Designing a nanobody against a Bacteroides BACON domain

The target is a BACON domain-containing protein from Bacteroides, and the sequence here may be just one domain of it. The binding site covers strand residues and their neighbouring loops.

Target: MTVAPSSLNFTSAADNTGKTITATTKESAVSASSTETWCKTSVSGKVVTVKVIENSGASARTATVNISTASEFGSVKVTQEGTTI

Starting nanobody: QVQLVESGGGPVEAGGSLRLSCAASGRIDSRHLMAWFRQAPGKEREFLSVLFWGDGTTSIADSVKGRFTMSRDPAKITVYLQMNGLKPEDTAVYYCAAVRVTGSITRTLKTLFDDWGQGTQVTVSS

Predicted structure:
Amino acid sequence: MTVAPSSLNFTSAADNTGKTITATTKESAVSASSTETWCKTSVSGKVVTVKVIENSGASARTATVNISTASEFGSVKVTQEGTTI
Amino acid sequence: QVQLVESGGGPVEAGGSLRLSCAASGRIDSRHLMAWFRQAPGKEREFLSVLFWGDGTTSIADSVKGRFTMSRDPAKITVYLQMNGLKPEDTAVYYCAAVRVTGSITRTLKTLFDDWGQGTQVTVSS
Repeated sequence: MTVAPSSLNFTSAADNTGKTITATTKESAVSASSTETWCKTSVSGKVVTVKVIENSGASARTATVNISTASEFGSVKVTQEGTTI
Repeated sequence: QVQLVESGGGPVEAGGSLRLSCAASGRIDSRHLMAWFRQAPGKEREFLSVLFWGDGTTSIADSVKGRFTMSRDPAKITVYLQMNGLKPEDTAVYYCAAVRVTGSITRTLKTLFDDWGQGTQVTVSS
């Protein structure tokens, strides 16, 4: 299994439309999870949509989105920028 | 590094149920994955189920879907494998495993895990 893109970058603003990760696998569907409550995932077939809430802090923050099938694993680093003053 | 201790194995009659436990010690955080595997005599180790500690999401292998369920108790830092409708072919040593994932990687589930318990024997009589 491969996942593309291998990383996602967001501005400090909330993104309620989301960005997508596409899994390439022989399986018909994938499962996804996020390591952070501010980084939300939803899955449709092999497409994972990632949405973020606003980062009101000054520092960038990271999450990991984990994607799996019954036998395969991929992870994607998600970075959200902080708010610049 | 995580230390893992399985328990709850033993003899059971066919059609019966068991719940295995795996208590983790050391630090478990949202980037950890925990899994159940089994190894029958003369066979390769088989992946059964994974739990993503970050949000509690689970995935289960097709071979045991509908019979086995993975769950957790976050307060006890413990994962469970509920096994129903047990068959003689479920006889194996059952292992708990853990890994901490950071960054972007791709792997098979069989090769992903770094930390392993000692295993607990499950024996299903006909």

Every structure and binding effect below is computed, not measured. Numbering runs sequentially along each chain, without an antibody scheme.

At the start, the binder's CDR1 meets target T35, T62 and T64, while CDR2 lies against target S33, S34 and N66. CDR3 pairs its backbone with target S71, F73 and S75. All substitutions are in the binder.

1. Relative to the starting design, S104R makes the nanobody a far poorer predicted binder. In CDR3, S104 hydrogen-bonds to the backbones of target S6 and K77. The mutant has no reliable pose, perhaps because arginine is too long for this spot and brings positive charge near K77.

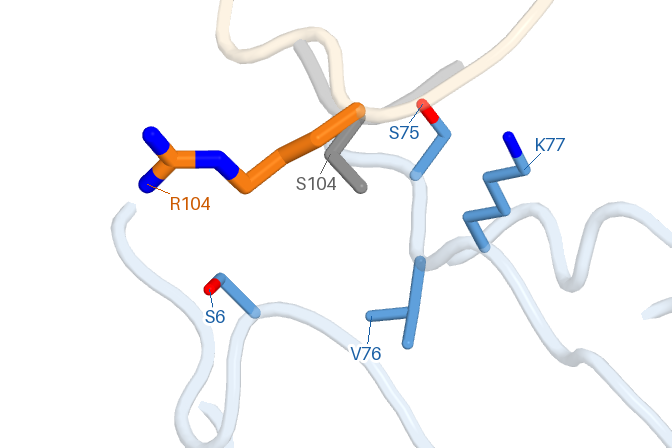
Close-up of S104R near target S6, S75 and K77, with the old side chain gray, the new one orange and the target blue. Throughout, dashed lines are the polar contacts of just the one model drawn; the text counts only contacts that most of the models share.

2. The prediction is that I105P with L109V greatly weakens binding. Both CDR3 residues touch target F73, and their backbones pair with target S75 and S71, respectively. No dependable pose remains. Proline lacks a backbone NH and valine has less reach than leucine, so either could be responsible.

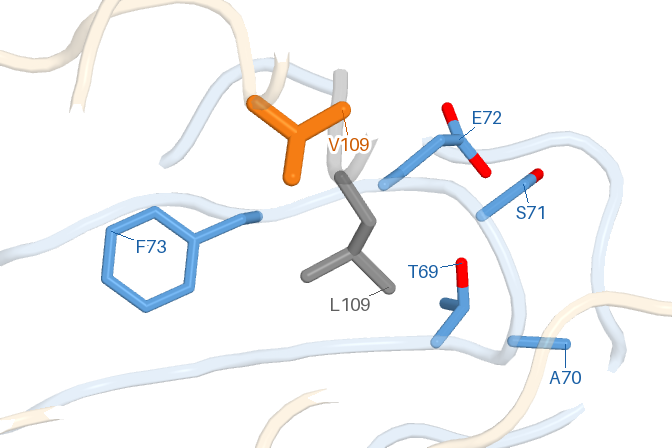
Close-up of L109V beside target S71, E72 and F73.

3. Mutant R31P is classed as strongly affinity-reducing in the model. In CDR1, R31 rests on target T35 and hydrogen-bonds to T62 and T64. Proline cannot supply those side-chain bonds and may bend the loop, which could explain why the mutant finds no clear placement.

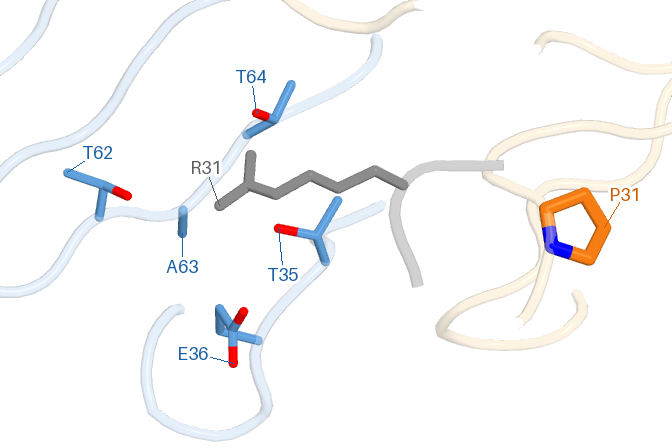
R31P laid onto the earlier pose, near target T35, T62 and T64.

4. L33P and I105L, placed together in the running best, shift predicted binding sharply for the worse. Binder L33 in CDR1 and I105 both lean on target F73, and the mutant's pose is uncertain. Proline is the more disruptive change chemically, but this pair alone cannot assign blame.

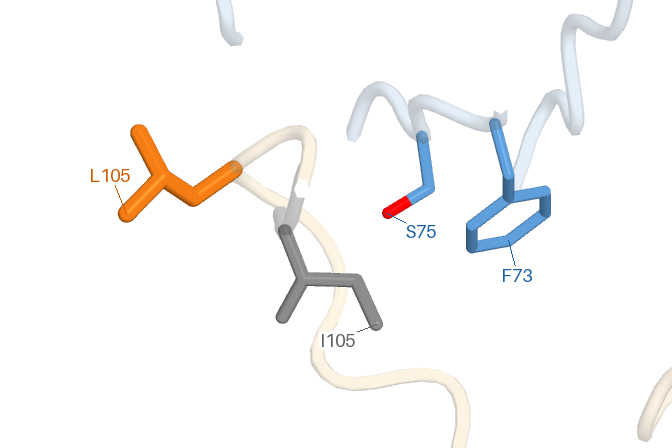
Close-up of I105L beside target F73 and S75.

5. With R31L and L33I, the modelled hold on the target loosens greatly, leaving no trustworthy pose. Leucine gives up R31's hydrogen bonds to target T62 and T64, while isoleucine reshapes the side chain facing target F73. Either loss of fit might account for the result.

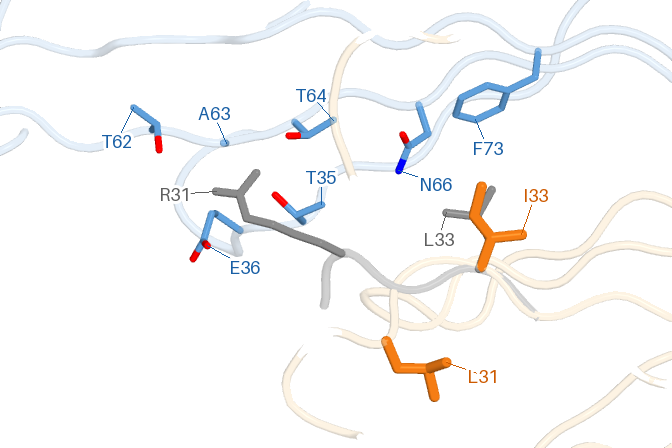
R31L and L33I laid onto the earlier pose, near target T35, T62, T64 and F73.

6. L33D yields a much poorer predicted binder than the running best, still the starting design. The leucine's contact is with target F73, and the mutant has no convincing pose. Burying a carboxylate against that greasy ring is probably costly.

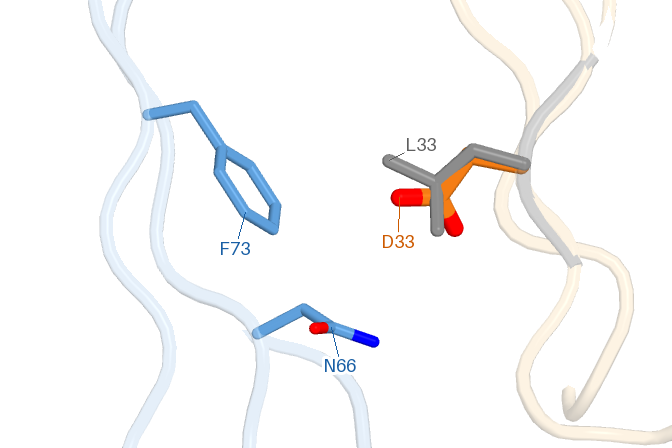
L33D laid onto the earlier pose, near target N66 and F73.

7. S30N is expected to strengthen binding, and becomes the running best. In CDR1, both serine and asparagine touch target T35 and hydrogen-bond to its backbone. The unchanged contacts do not explain the gain.

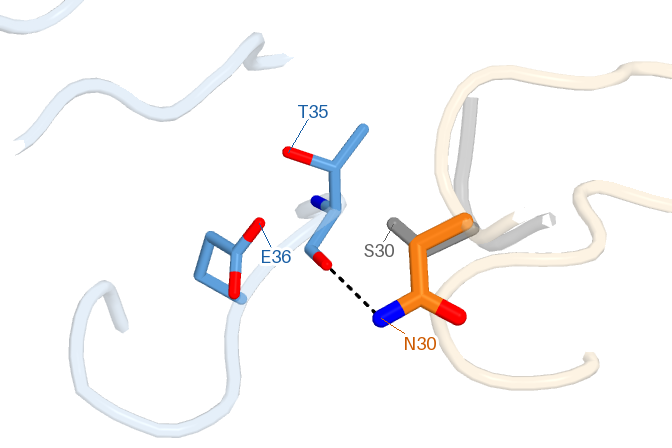
Close-up of S30N beside target T35 and E36.

8. Mutant L109W is computed to be affinity-enhancing and is carried forward. Tryptophan keeps leucine's packing against target S71, E72 and F73, reaches S68, and adds hydrogen bonds to the backbones of T69 and A70. Its broad ring and indole NH seem well suited to this loop. The gain comes despite binder R31 and T57 losing their packing on target T35 and S33, respectively.

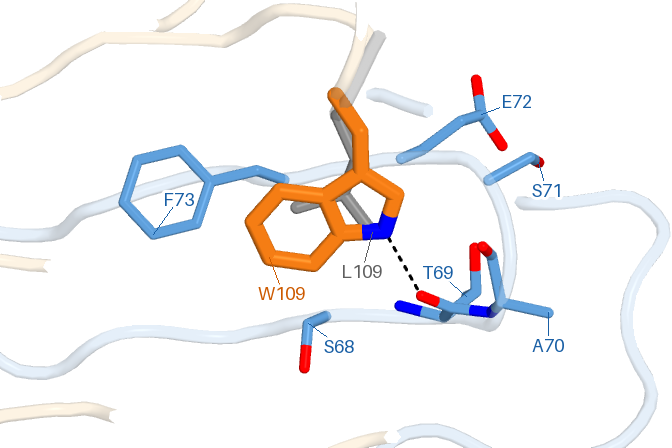
Close-up of L109W among target residues S68 to F73.

9. F52P and S104D, introduced into the running best, shift predicted binding very unfavorably. F52 in CDR2 spans target S33, N66 and F73, while S104 bonds to the backbones of target S6 and K77. Proline removes an aromatic surface, and aspartate cannot donate a hydrogen bond as serine's hydroxyl does. The pose becomes unreliable, and either change could be the cause.

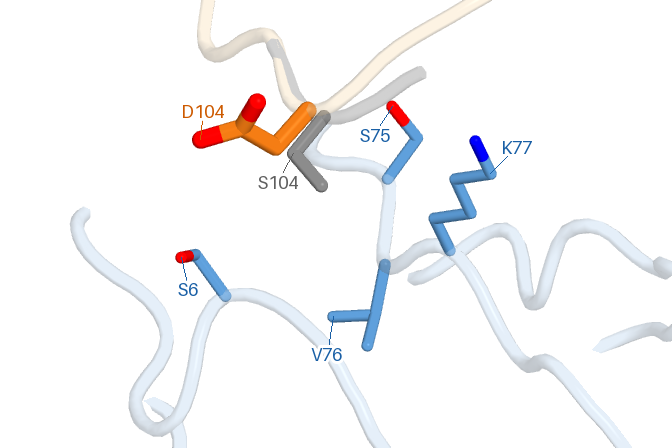
Close-up of S104D near target S6, S75 and K77.

10. With T106N and L112F, the predicted hold becomes far looser. In CDR3, T106 only grazes the target's first residues, F73 and G74, whereas L112 sits firmly against F73. No credible pose emerges. Phenylalanine may crowd the target's ring, but the two effects cannot be separated.

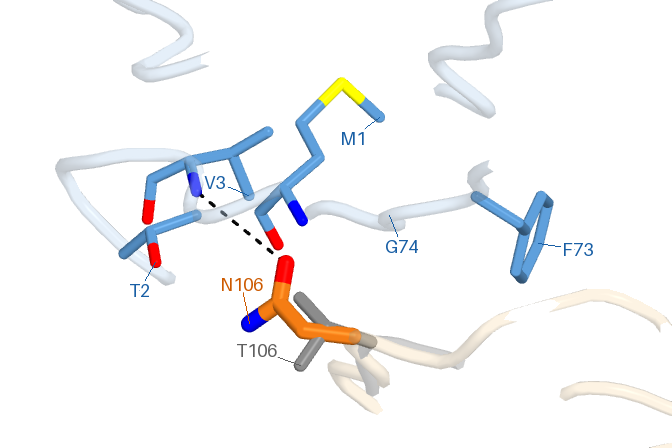
Close-up of T106N near target M1, T2, V3, F73 and G74.

11. Relative to the running best, R31Y with K110N makes a better predicted binder, and both are kept. R31 by now bonds only to target T62. Tyrosine retains the bond to that residue's backbone, lies across T35, A63 and T64, and hydrogen-bonds to E36. Binder T102 also gains a backbone bond to target T64. Position 110 in CDR3 has no lasting target contact before or after, so tyrosine is the likelier contributor, though it is not tested alone.

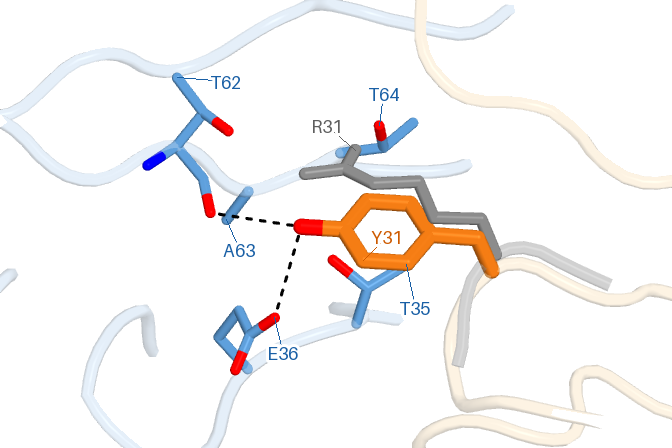
Close-up of R31Y near target T35, E36, T62, A63 and T64.

12. The model suggests that W109Y weakens binding severely. Tryptophan's packing and hydrogen bonds along target S68 to F73 give way to a glancing contact with F73, and binder S104 stops packing against target S6. An aromatic ring alone is evidently not enough. Since leucine also packed here, shape may matter more than aromaticity.

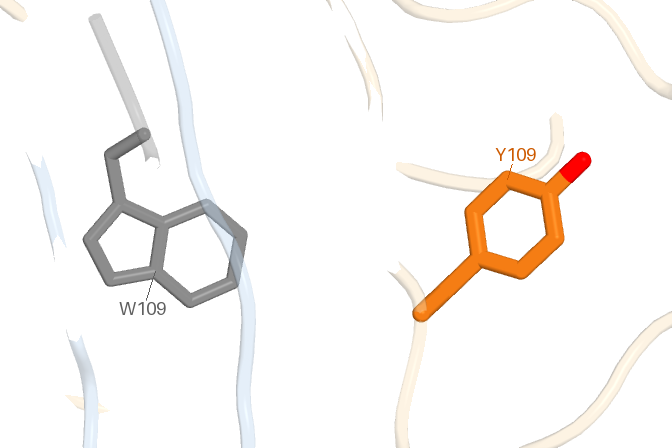
Close-up of W109Y, with the previous binder laid onto the new pose and no target residues drawn.

13. Mutant I105L is predicted to be roughly affinity-neutral and is not kept. Leucine preserves the packing on target F73 and the backbone bonds to S75, so either hydrophobic shape appears to serve. This points toward L33P as the trouble in mutant 4, although the background has since changed.

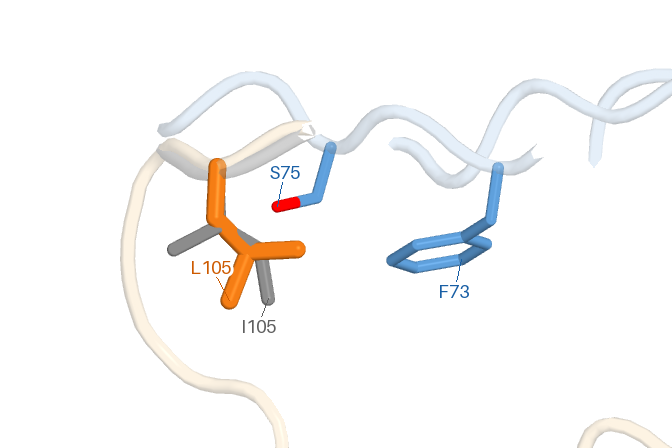
Close-up of I105L beside target F73 and S75.

14. N30S, when placed in the running best, leaves computed binding about where it was, and N30 stays. Both residues touch target T35 and bond to its backbone. Asparagine's earlier advantage may therefore depend on the rest of the design.

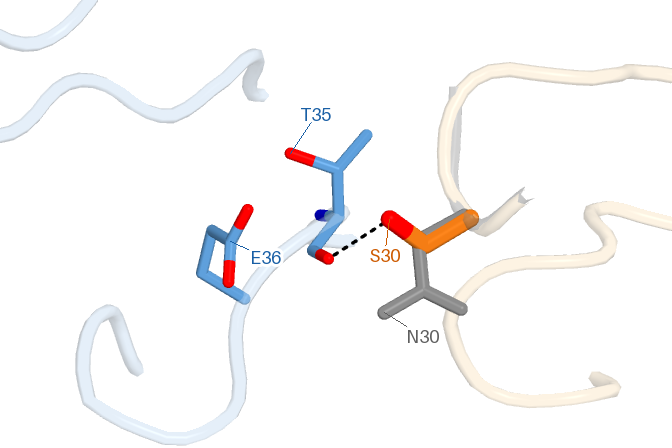
Close-up of N30S beside target T35 and E36.

15. With W109R, the binder's predicted hold slackens drastically, and its placement becomes uncertain. Arginine can donate hydrogen bonds, as tryptophan does to target T69 and A70. But its flexible, charged chain probably cannot replace the nonpolar packing that tryptophan and leucine offer around target F73.

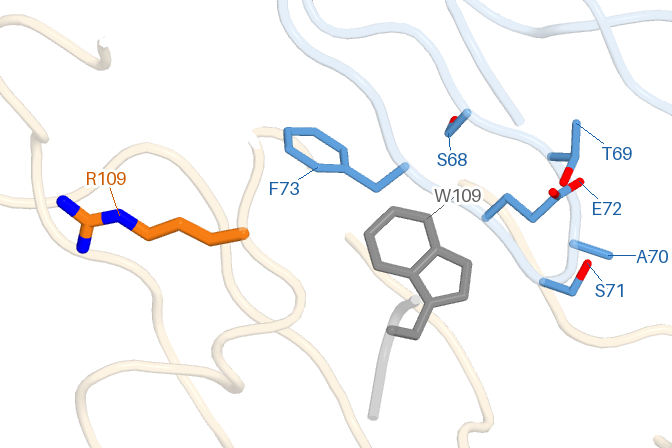
W109R laid onto the earlier pose, near target residues S68 to F73.

16. D55H gives a predicted binder about equivalent to the running best, which keeps D55. In CDR2, histidine preserves the hydrogen bond to the backbone of target S34, though both it and binder F52 lose packing on target S33. Neither that packing nor the negative charge seems essential.

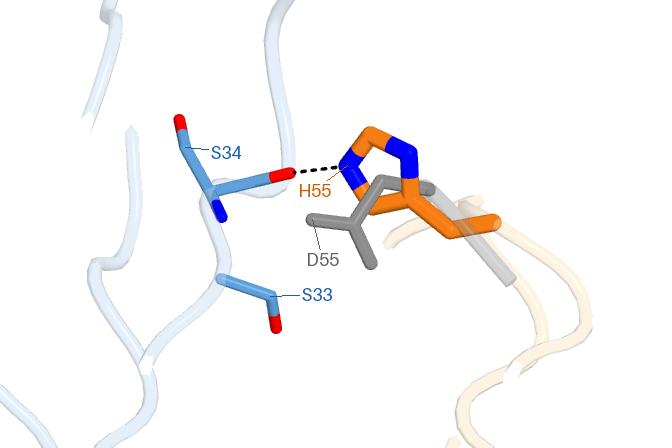
Close-up of D55H beside target S33 and S34.

17. L112I is expected to weaken binding greatly and is dropped. Both side chains lie against target F73, so the contacts leave the loss unexplained. Branching closer to the backbone might disturb the shape of CDR3.

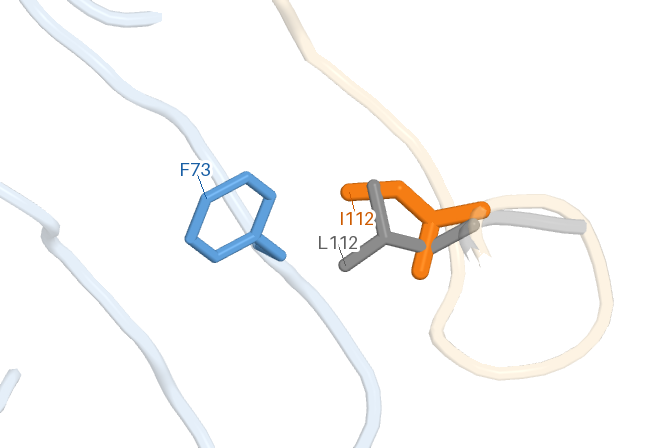
Close-up of L112I beside target F73.

The best design overall is mutant 11, carrying S30N, R31Y, L109W and K110N. It is predicted to bind far better than the start, with a confidently modelled interface.

Final nanobody: QVQLVESGGGPVEAGGSLRLSCAASGRIDNYHLMAWFRQAPGKEREFLSVLFWGDGTTSIADSVKGRFTMSRDPAKITVYLQMNGLKPEDTAVYYCAAVRVTGSITRTWNTLFDDWGQGTQVTVSS

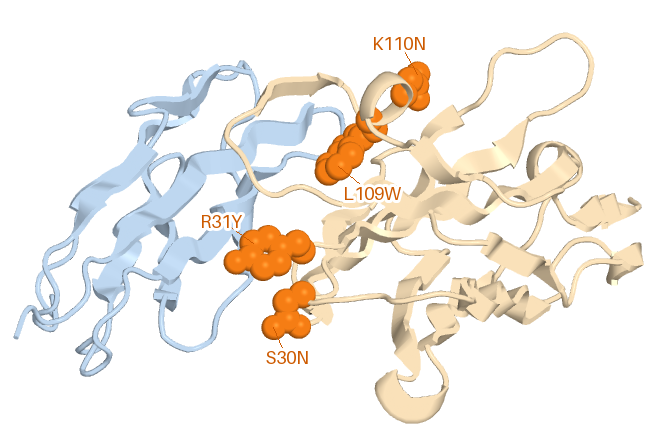
The final complex, with the target pale blue, the binder pale orange and the changed side chains as orange spheres.

The predictions favor a hydrophobic cluster around target F73, built from binder L33, F52, V101, I105, W109 and L112. Tryptophan is the best residue tried at 109, where it both packs and bonds to the target loop. Position 105 accepts isoleucine or leucine, while 33 and 112 fare best as leucine.

Around that cluster, the models favor keeping the backbone bonds from binder G103, I105 and R107 to target F73 and S75, with a small hydroxyl at 104. Tyrosine at 31, tested alongside N110, appears to suit the patch around target T35, E36 and T62 to T64. Position 30 takes asparagine or serine, and 55 takes aspartate or histidine.

The predictions argue against charge at 33, 104 or 109, tyrosine at 109 and isoleucine at 112. They also discourage proline at the contact positions tried, though only R31P tests it alone.